Student: This site on a Bacillota MmcQ/YjbR family DNA-binding protein is largely helical, with acidic side chains scattered among greasy ones. How can a nanobody cover the hydrocarbon while accommodating the charges?

The target is: MGAPGKSQRERVADYALEVYGTEPEYLWENDPSGVFRHPASKKWYSIVMNVSRERLGLEGPGSVEILNVKCGPLLAGSLLEQKGFLPAYHMSKGNWVSVLLDGTLEDGEIFPLLDLSYENVSPKARRRSKKEDAEER

The starting nanobody is: EVQLVESGGGLVQPGGSLRLSCTASGMKGYPRRSGWYRQAPGNQRELAATIITRFLTNYADSVKGRFTISRDKNTVYLQMNSLKPEDTAVYYCHLEFLGRRGGKEDYWGQGTQVTVSS

This is the structural model for those sequences.
């Protein structure tokens, strides 16, 4: 018996609103996929989708929510050895992975990866324009 | 306001084990990075271990293979095995949050003493 409350997909959206100030965008008619866009760079930092288990290569009927995060090829390879991660659906498999939003992973394991994805698409060229000496103080 | 409570330090013989715990309260979300740092008398505070997720950890060379960092909800652990006198230090829990507009917010514990001596 599951407690009444928000789904993991809903909690991801709540996190994104609270921390990044962004809400999912629904870019396609009759498609519940939500796109998370970085407010400065305008690049996608994540996308949440509902995808059939068959299309994801999973056993059993029905569909599951996934969260696509950008992590680069080294981290992607490492994550794919672990439960809760799949080769990216819809996105480049070299830089992205799909994260199951079915409770396999706890929120505290997912949100830091979403943070990394957000940072990976940030306009970081101007992030540290100050001299290194100023950081000593 | 985030508050960190550390425990698990103490006196142990060389080769022994300790498990440090750091429980956070008042968190607005989940930390993007959690870690343990240590400071011996007269030295600067240095990294011992960090964890972003259980899949992404980093260790100082001096503790690799002996220390294991982990996290369960709002508690961060450092399992310390095969302890050496060189591990004697005050150990500090550190949490880093991603604030609005990408700013960092850092929180530190008060520290827990680990002493490795015969």
């Amino acid at each position: 018996m599951g407690a009444p409350g928000k789904s993991q997909r809903e909690r991801v959206a709540d996190y994104a609103l609270e921390v990044y100030g962004t809400e999912p965008e629904y870019l396609w008619e009759n498609d519940p996929s939500g796109v998370f866009r970085h407010p400065a760079s305008k690049k996608w930092y994540s996308i949440v989708m509902n995808v059939s288990r068959e299309r994801l290569g999973l056993e059993g009927p029905g569909s599951v929510e996934i969260l696509n995060v950008k992590c680069g090829p080294l981290l992607a390879g490492s994550l794919l050895e672990q439960k809760g991660f799949l080769p990216a659906y819809h996105m480049s498999k070299g830089n992205w992975v799909s994260v199951l939003l079915d409770g396999t992973l706890e929120d505290g394991e997912i949100f830091p990866l979403l943070d990394l994805s957000y940072e990976n698409v940030s306009p970081k060229a101007r992030r540290r324009s100050k001299k290194e000496d100023a950081e000593e103080r | 306001e985030v508050q960190l409570v550390e425990s698990g330090g103490g006196l142990v013989q060389p080769g022994g084990s300790l498990r440090l715990s750091c429980t956070a309260s008042g968190m607005k979300g989940y930390p993007r990075r959690s870690g343990w740092y240590r400071q011996a008398p007269g030295n600067q505070r240095e990294l011992a271990a960090t964890i972003i997720t259980r899949f992404l950890t980093n260790y100082a060379d001096s503790v690799k293979g002996r220390f294991t960092i982990s996290r369960d909800k709002n508690t961060v652990y450092l399992q310390m095995n095969s302890l050496k006198p060189e591990d004697t230090a005050v150990y500090y829990c550190h949490l880093e949050f991603l604030g609005r507009r990408g700013g960092k917010e850092d929180y530190w514990g008060q520290g827990t003493q680990v002493t490795v001596s015969s």

Tutor: Every structure and binding outcome here is predicted, and none is measured. Numbering is sequential along each chain, with no antibody scheme.

Initially, the binder's CDR1 sets Tyr30 against target Asp107, Gly108 and Phe111, and Arg32 against Asp115 and Glu119. In CDR2, Ile52 and Thr53 meet target Pro112, Arg54 pairs with Glu109, and Phe55 and Leu56 cover a leucine-rich patch. In CDR3, Leu98 lies against target Val19, Tyr20 and Asp115.

Student: Suppose the first round introduces p.Pro31Thr/p.Arg54Asn. Would this be a poorer binder?

Tutor: Yes, it is predicted to be poorer. Binder Pro31 grazes target Pro112 and Arg54 forms a salt bridge with Glu109, whereas the variant has no reliable placement. Losing the charge may matter, but the replacements are not separated.

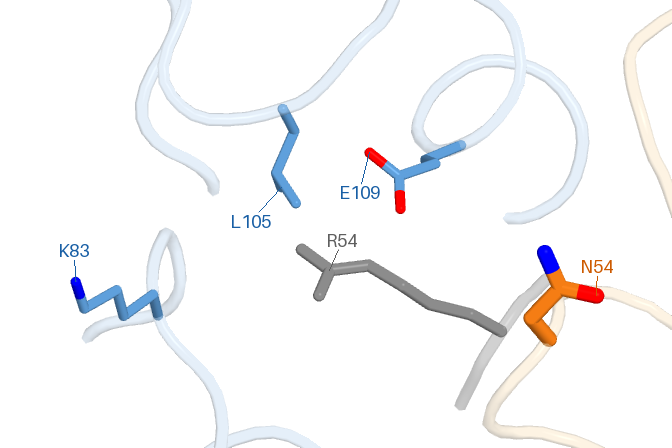
Binder p.Arg54Asn, old side chain gray and new orange, with target Lys83, Leu105 and Glu109 in blue. Here and below, any dashes link polar atoms that lie close in one sampled model; the text goes by what most predictions agree on, which may be fewer bonds.

Student: If the binder carried p.Gly29Asn/p.Arg54Lys, would binding get stronger?

Tutor: Yes, much stronger in the prediction, making this the current lead. Binder Asn29 brushes target Tyr15, Glu18 and Val19, where glycine has no steady contact. Lys54 trades arginine's salt bridge for packing and a backbone hydrogen bond with target Glu109, which now pairs with framework Arg71. Binder Leu98 loses Val19. Either replacement could supply the gain.

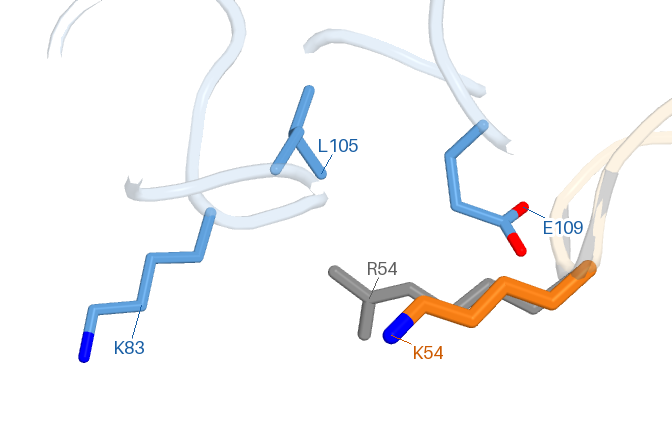
Binder p.Arg54Lys with target Lys83, Leu105 and Glu109.

Student: Explain briefly how p.Leu56Gln/p.Gly99Tyr changes binding.

Tutor: It sharply erodes predicted binding, leaving no dependable pose. Glutamine puts a polar amide where binder Leu56 meets greasy target Leu75, and tyrosine adds bulk where Gly99 skims target Val19. Either may fit badly.

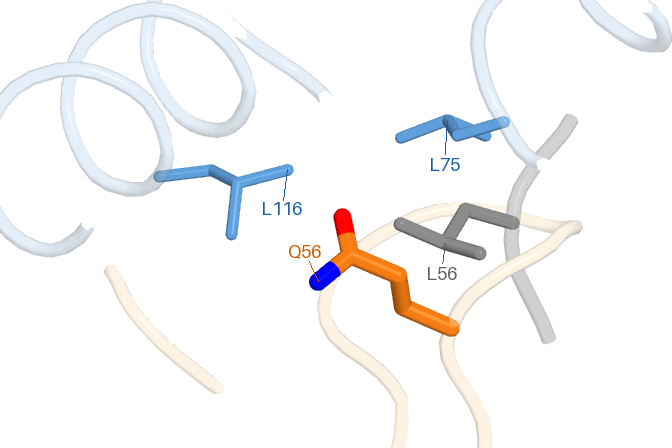
Binder p.Leu56Gln with target Leu75 and Leu116.

Student: Would swapping the current lead for the p.Arg101Trp variant improve our hit?

Tutor: No, it is a predicted setback. Binder Arg101 only grazes target Val19, while tryptophan makes a backbone-to-backbone hydrogen bond there and rests on Tyr20 and Gly21. These added contacts do not explain the decline.

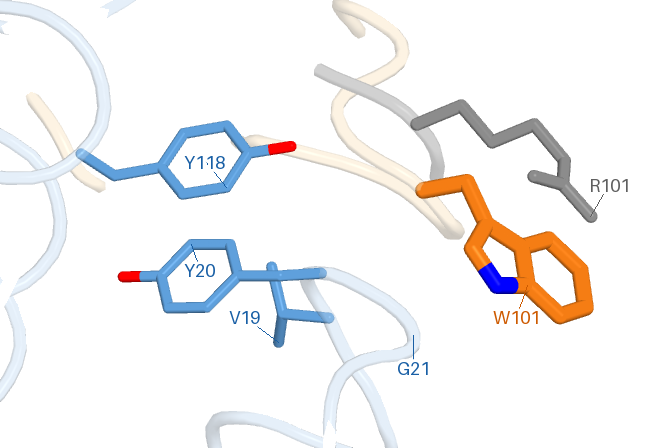
Binder p.Arg101Trp with target Val19, Tyr20, Gly21 and Tyr118.

Student: Does binding rise after p.Ser34Gly/p.Arg101Gly?

Tutor: No, computed binding falls steeply, and the pose becomes uncertain. Binder Ser34 has no steady target contact and Arg101 hardly reaches Val19, so contacts explain little. The glycines might make the binder too flexible.

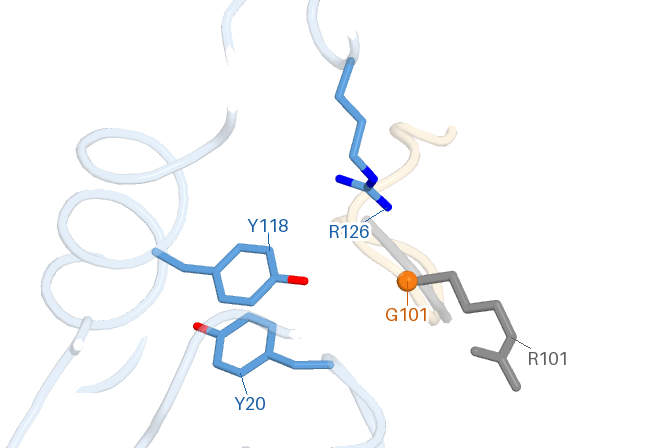
Binder p.Arg101Gly with target Tyr20, Tyr118 and Arg126.

Student: Is it true that p.Leu98Ile/p.Arg100Lys would leave binding unaffected?

Tutor: No, predicted binding drops greatly, with no trustworthy placement. In the current lead, Leu98 sits against target Tyr20, Asp115 and Glu119, while Arg100 brushes Leu17, Glu18 and Val19. Both replacements preserve chemical class, which suggests that shape matters.

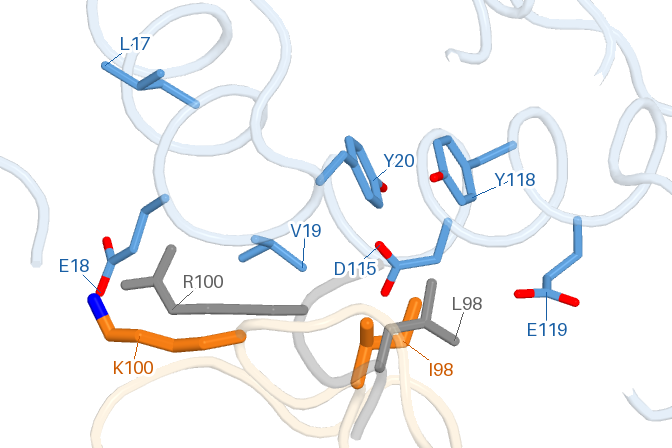
Binder p.Leu98Ile/p.Arg100Lys with target Leu17 through Tyr20, Asp115 and Glu119.

Student: Suppose p.Leu56Ile/p.Gly99Ala were present. Would the binder be poorer?

Tutor: No, it is predicted to be better, and becomes the current lead. Binder residue 56 still covers target Leu75, and residue 99 still skims Val19. The unchanged contacts offer no explanation, though alanine might steady CDR3.

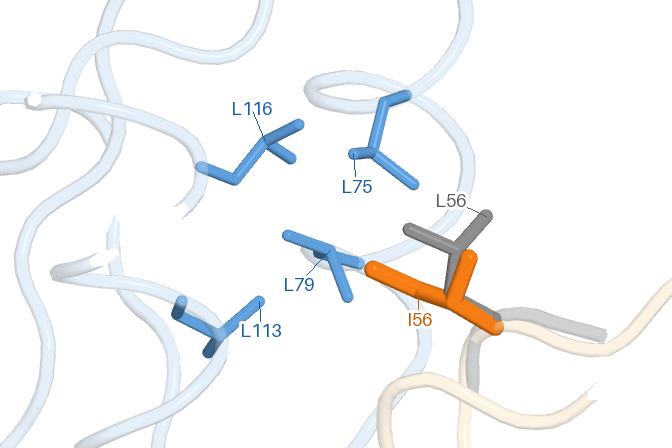
Binder p.Leu56Ile with target Leu75, Leu79, Leu113 and Leu116.

Student: With p.Thr53Ser/p.Leu98Val, would binding strengthen?

Tutor: No, it is expected to weaken instead. Binder Ser53 keeps threonine's contacts with target Glu109, Pro112 and Leu113, adding a hydrogen bond to Glu109's backbone. Val98 keeps target Tyr20 and Asp115 and adds Val19, whose backbone also bonds with binder Arg101's. However, binder Tyr30 loses target Phe111, which may outweigh those gains.

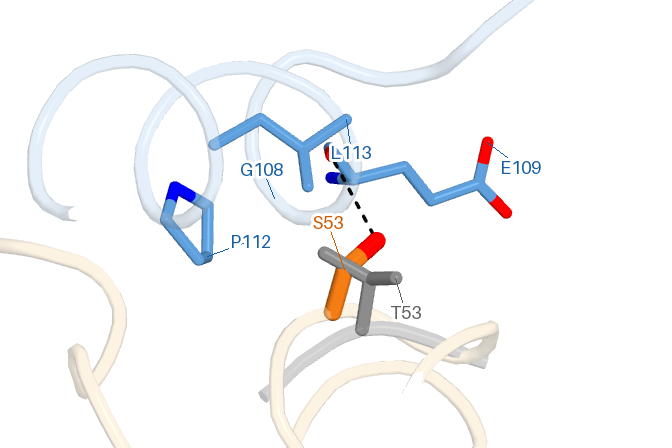
Binder p.Thr53Ser with target Gly108, Glu109, Pro112 and Leu113.

Student: How does p.Tyr30Ser change binding?

Tutor: It severely erodes modelled binding, and no convincing pose remains. Binder Tyr30 spreads over target Asp107, Gly108 and Phe111, a surface that serine is probably too small to cover.

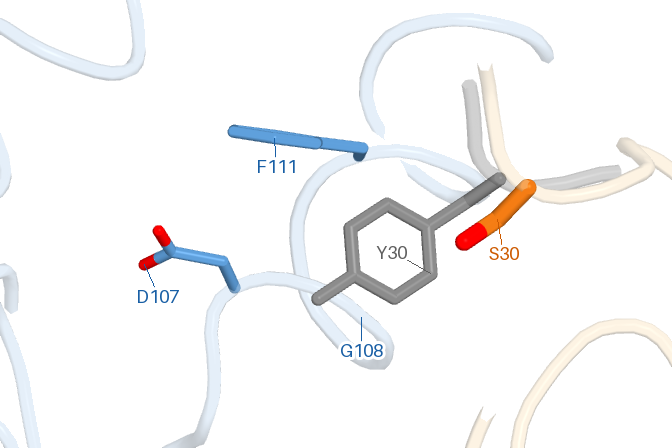
Binder p.Tyr30Ser with target Asp107, Gly108 and Phe111.

Student: Would trading the current lead for p.Asn29Phe/p.Ile56Asp be an improvement?

Tutor: No, it is a large predicted setback, without a reliable pose. Aspartate brings a charge where binder Ile56 meets target Leu75, plausibly costly to bury. Phenylalanine might also crowd target Tyr15, Glu18 and Val19, which Asn29 only brushes.

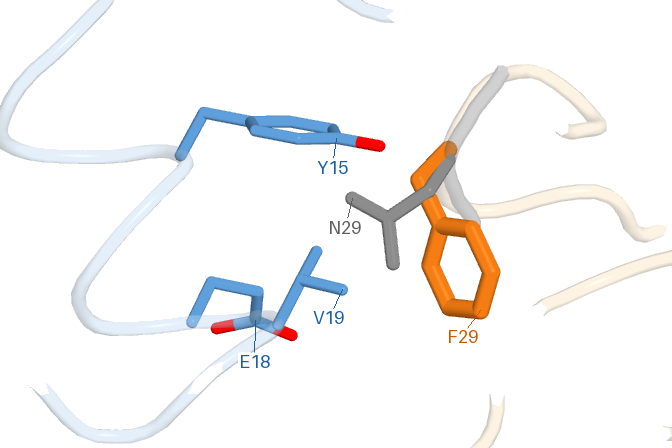
Binder p.Asn29Phe, laid onto the earlier design's pose, with target Tyr15, Glu18 and Val19.

Student: Determine whether binding rises after p.Tyr30Trp/p.Leu98Gly.

Tutor: No, it falls heavily in the prediction, leaving the placement unresolved. Tryptophan may be too large for binder Tyr30's seat by target Phe111, while glycine removes the side chain covering target Tyr20 and Asp115. Either could be responsible.

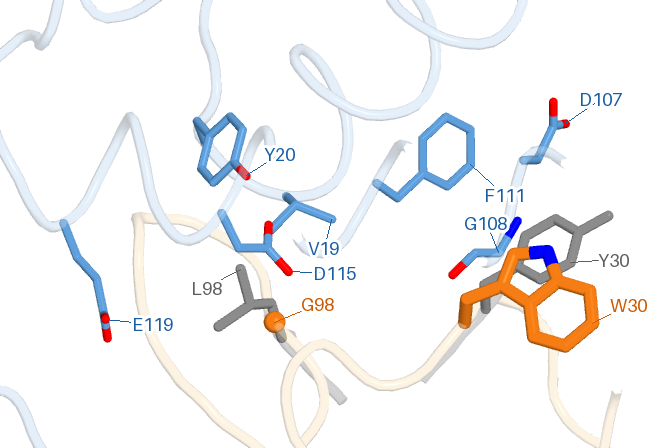
Binder p.Tyr30Trp/p.Leu98Gly with target Tyr20, Asp107, Gly108, Phe111 and Asp115.

Student: Is binding unaffected by p.Leu98Met/p.Gly103Arg?

Tutor: No, predicted binding rises, and this becomes the current lead. Binder Met98 retains target Tyr20 and Asp115 and adds Val19. Residue 103 has no steady contact before or after, but binder Lys104 gains a salt bridge with target Glu119. Flexible methionine may fit better, or arginine's charge may suit the acidic surface.

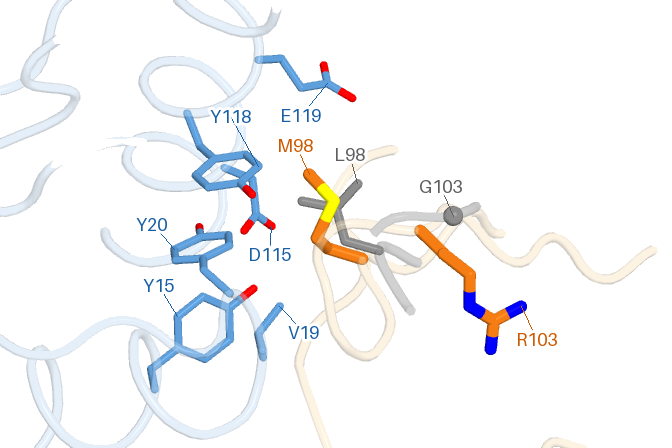
Binder p.Leu98Met/p.Gly103Arg with target Val19, Tyr20, Asp115 and Glu119.

Student: Suppose this round brings p.Tyr30Asn/p.Lys104Arg. Is the binder poorer?

Tutor: Yes, far poorer by prediction, with no credible pose. Arginine could in principle preserve binder Lys104's salt bridge to target Glu119, but asparagine removes the ring lying on target Phe111. The serine result points toward position 30, without clearing arginine.

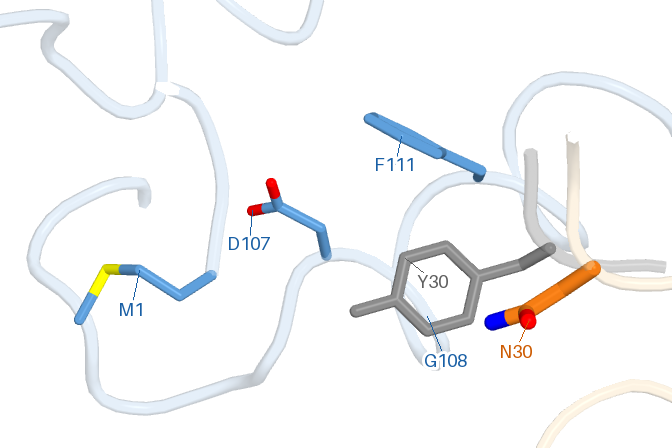
Binder p.Tyr30Asn with target Asp107, Gly108 and Phe111.

Student: If the binder carried p.Arg101Tyr/p.Gly102Met, would it bind more strongly?

Tutor: No, computed binding weakens greatly. Both positions keep the backbone hydrogen bonds they make with target Val19 in the current lead, and Met102 adds Tyr20, Tyr118 and Glu119. Yet binder Met98 loses target Val19 and Tyr20, and Arg32 loses Asp115. The new methionine may displace more useful packing.

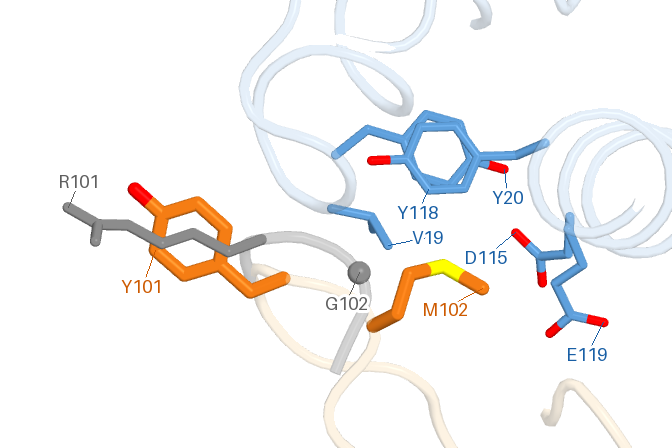
Binder p.Arg101Tyr/p.Gly102Met with target Val19, Tyr20, Tyr118 and Glu119.

Student: What does p.Lys104His do to binding?

Tutor: It boosts predicted binding and is carried forward. Binder His104 exchanges lysine's salt bridge with target Glu119 for a hydrogen bond, and Met98 gains target Tyr118. The shorter side chain may satisfy the carboxylate while letting the loop settle closer.

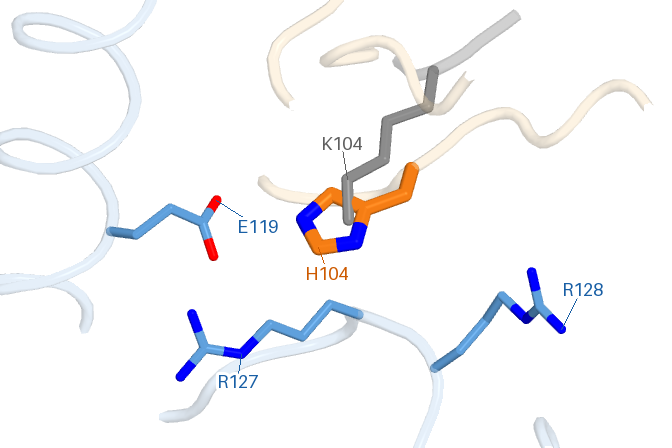
Binder p.Lys104His with target Glu119, Arg127 and Arg128.

Student: Would swapping the current lead for p.Ile56Leu improve our hit?

Tutor: No, it is a lateral change in the prediction, so Ile56 stays. Both isomers rest on target Leu75. This hints that Ala99 supplies the earlier joint gain, although the surrounding sequence now differs.

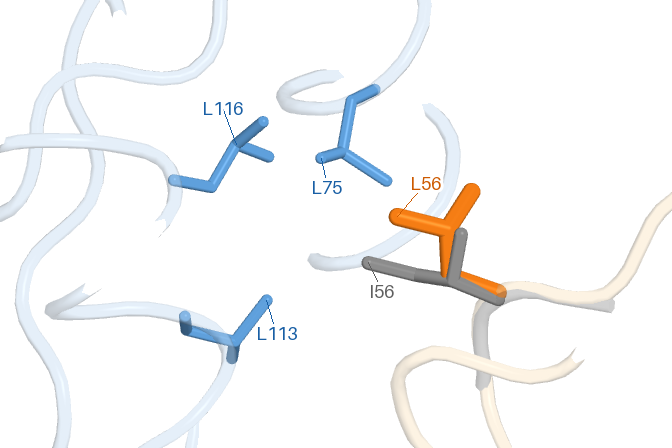
Binder p.Ile56Leu with target Leu75, Leu113 and Leu116.

Student: Does binding rise after p.Thr53Ala/p.Phe55Met?

Tutor: No, modelled binding falls sharply, with no secure placement. Alanine trims binder Thr53, which meets target Glu109, Pro112 and Leu113. Methionine removes the ring nestled against target Leu79, Gln82, Phe85 and Leu105. Either could undermine CDR2's packing.

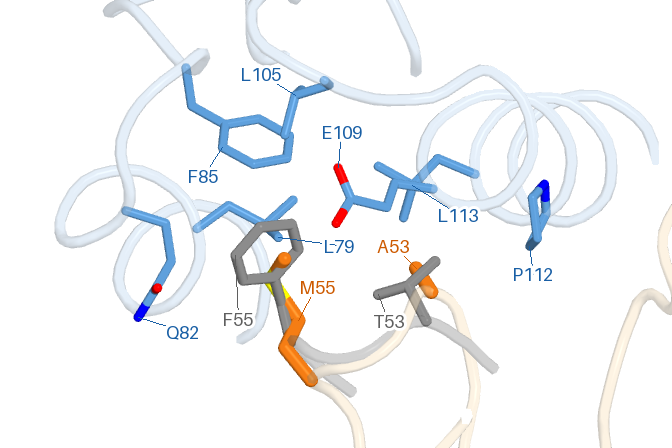
Binder p.Thr53Ala/p.Phe55Met with target Leu79, Gln82, Phe85, Leu105, Glu109, Pro112 and Leu113.

Student: Which design is best overall?

Tutor: The one carrying p.Gly29Asn/p.Arg54Lys/p.Leu56Ile/p.Leu98Met/p.Gly99Ala/p.Gly103Arg/p.Lys104His. It is predicted to bind far better than the start, with a confidently modelled interface.

Its sequence is: EVQLVESGGGLVQPGGSLRLSCTASGMKNYPRRSGWYRQAPGNQRELAATIITKFITNYADSVKGRFTISRDKNTVYLQMNSLKPEDTAVYYCHLEFMARRGRHEDYWGQGTQVTVSS

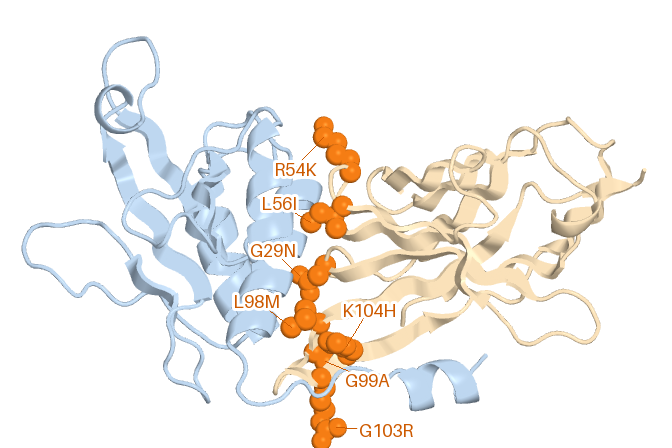
The final complex, target pale blue and binder pale orange, with side chains that differ from the start as orange spheres.

Student: So what does this target want from a binder?

Tutor: The predictions favor well-fitted packing, with polar partners for the acids. In CDR1, they favor Tyr30 over target Gly108 and Phe111, accompanied by Asn29 on Tyr15 and Arg32 on Asp115. In CDR2, they favor Ile52 and Thr53 at target Pro112, Lys54 at Glu109, aromatic Phe55 by Leu79 and Phe85, and isoleucine or leucine at 56 against Leu75. Framework Arg71 hydrogen-bonds to target Gly108's backbone. In CDR3, they favor flexible, hydrophobic Met98 across target Val19, Tyr20 and Tyr118, a small residue at 99, and His104 bonding to Glu119.

They disfavor shrinking binder Tyr30 or putting tryptophan at 101. Less certainly, because those replacements come in pairs, they disfavor polar residues at 56, smaller ones at 53, glycine or beta-branching at 98, and bulk at 102. Extra contacts alone do not ensure better predicted binding, especially when existing packing is lost.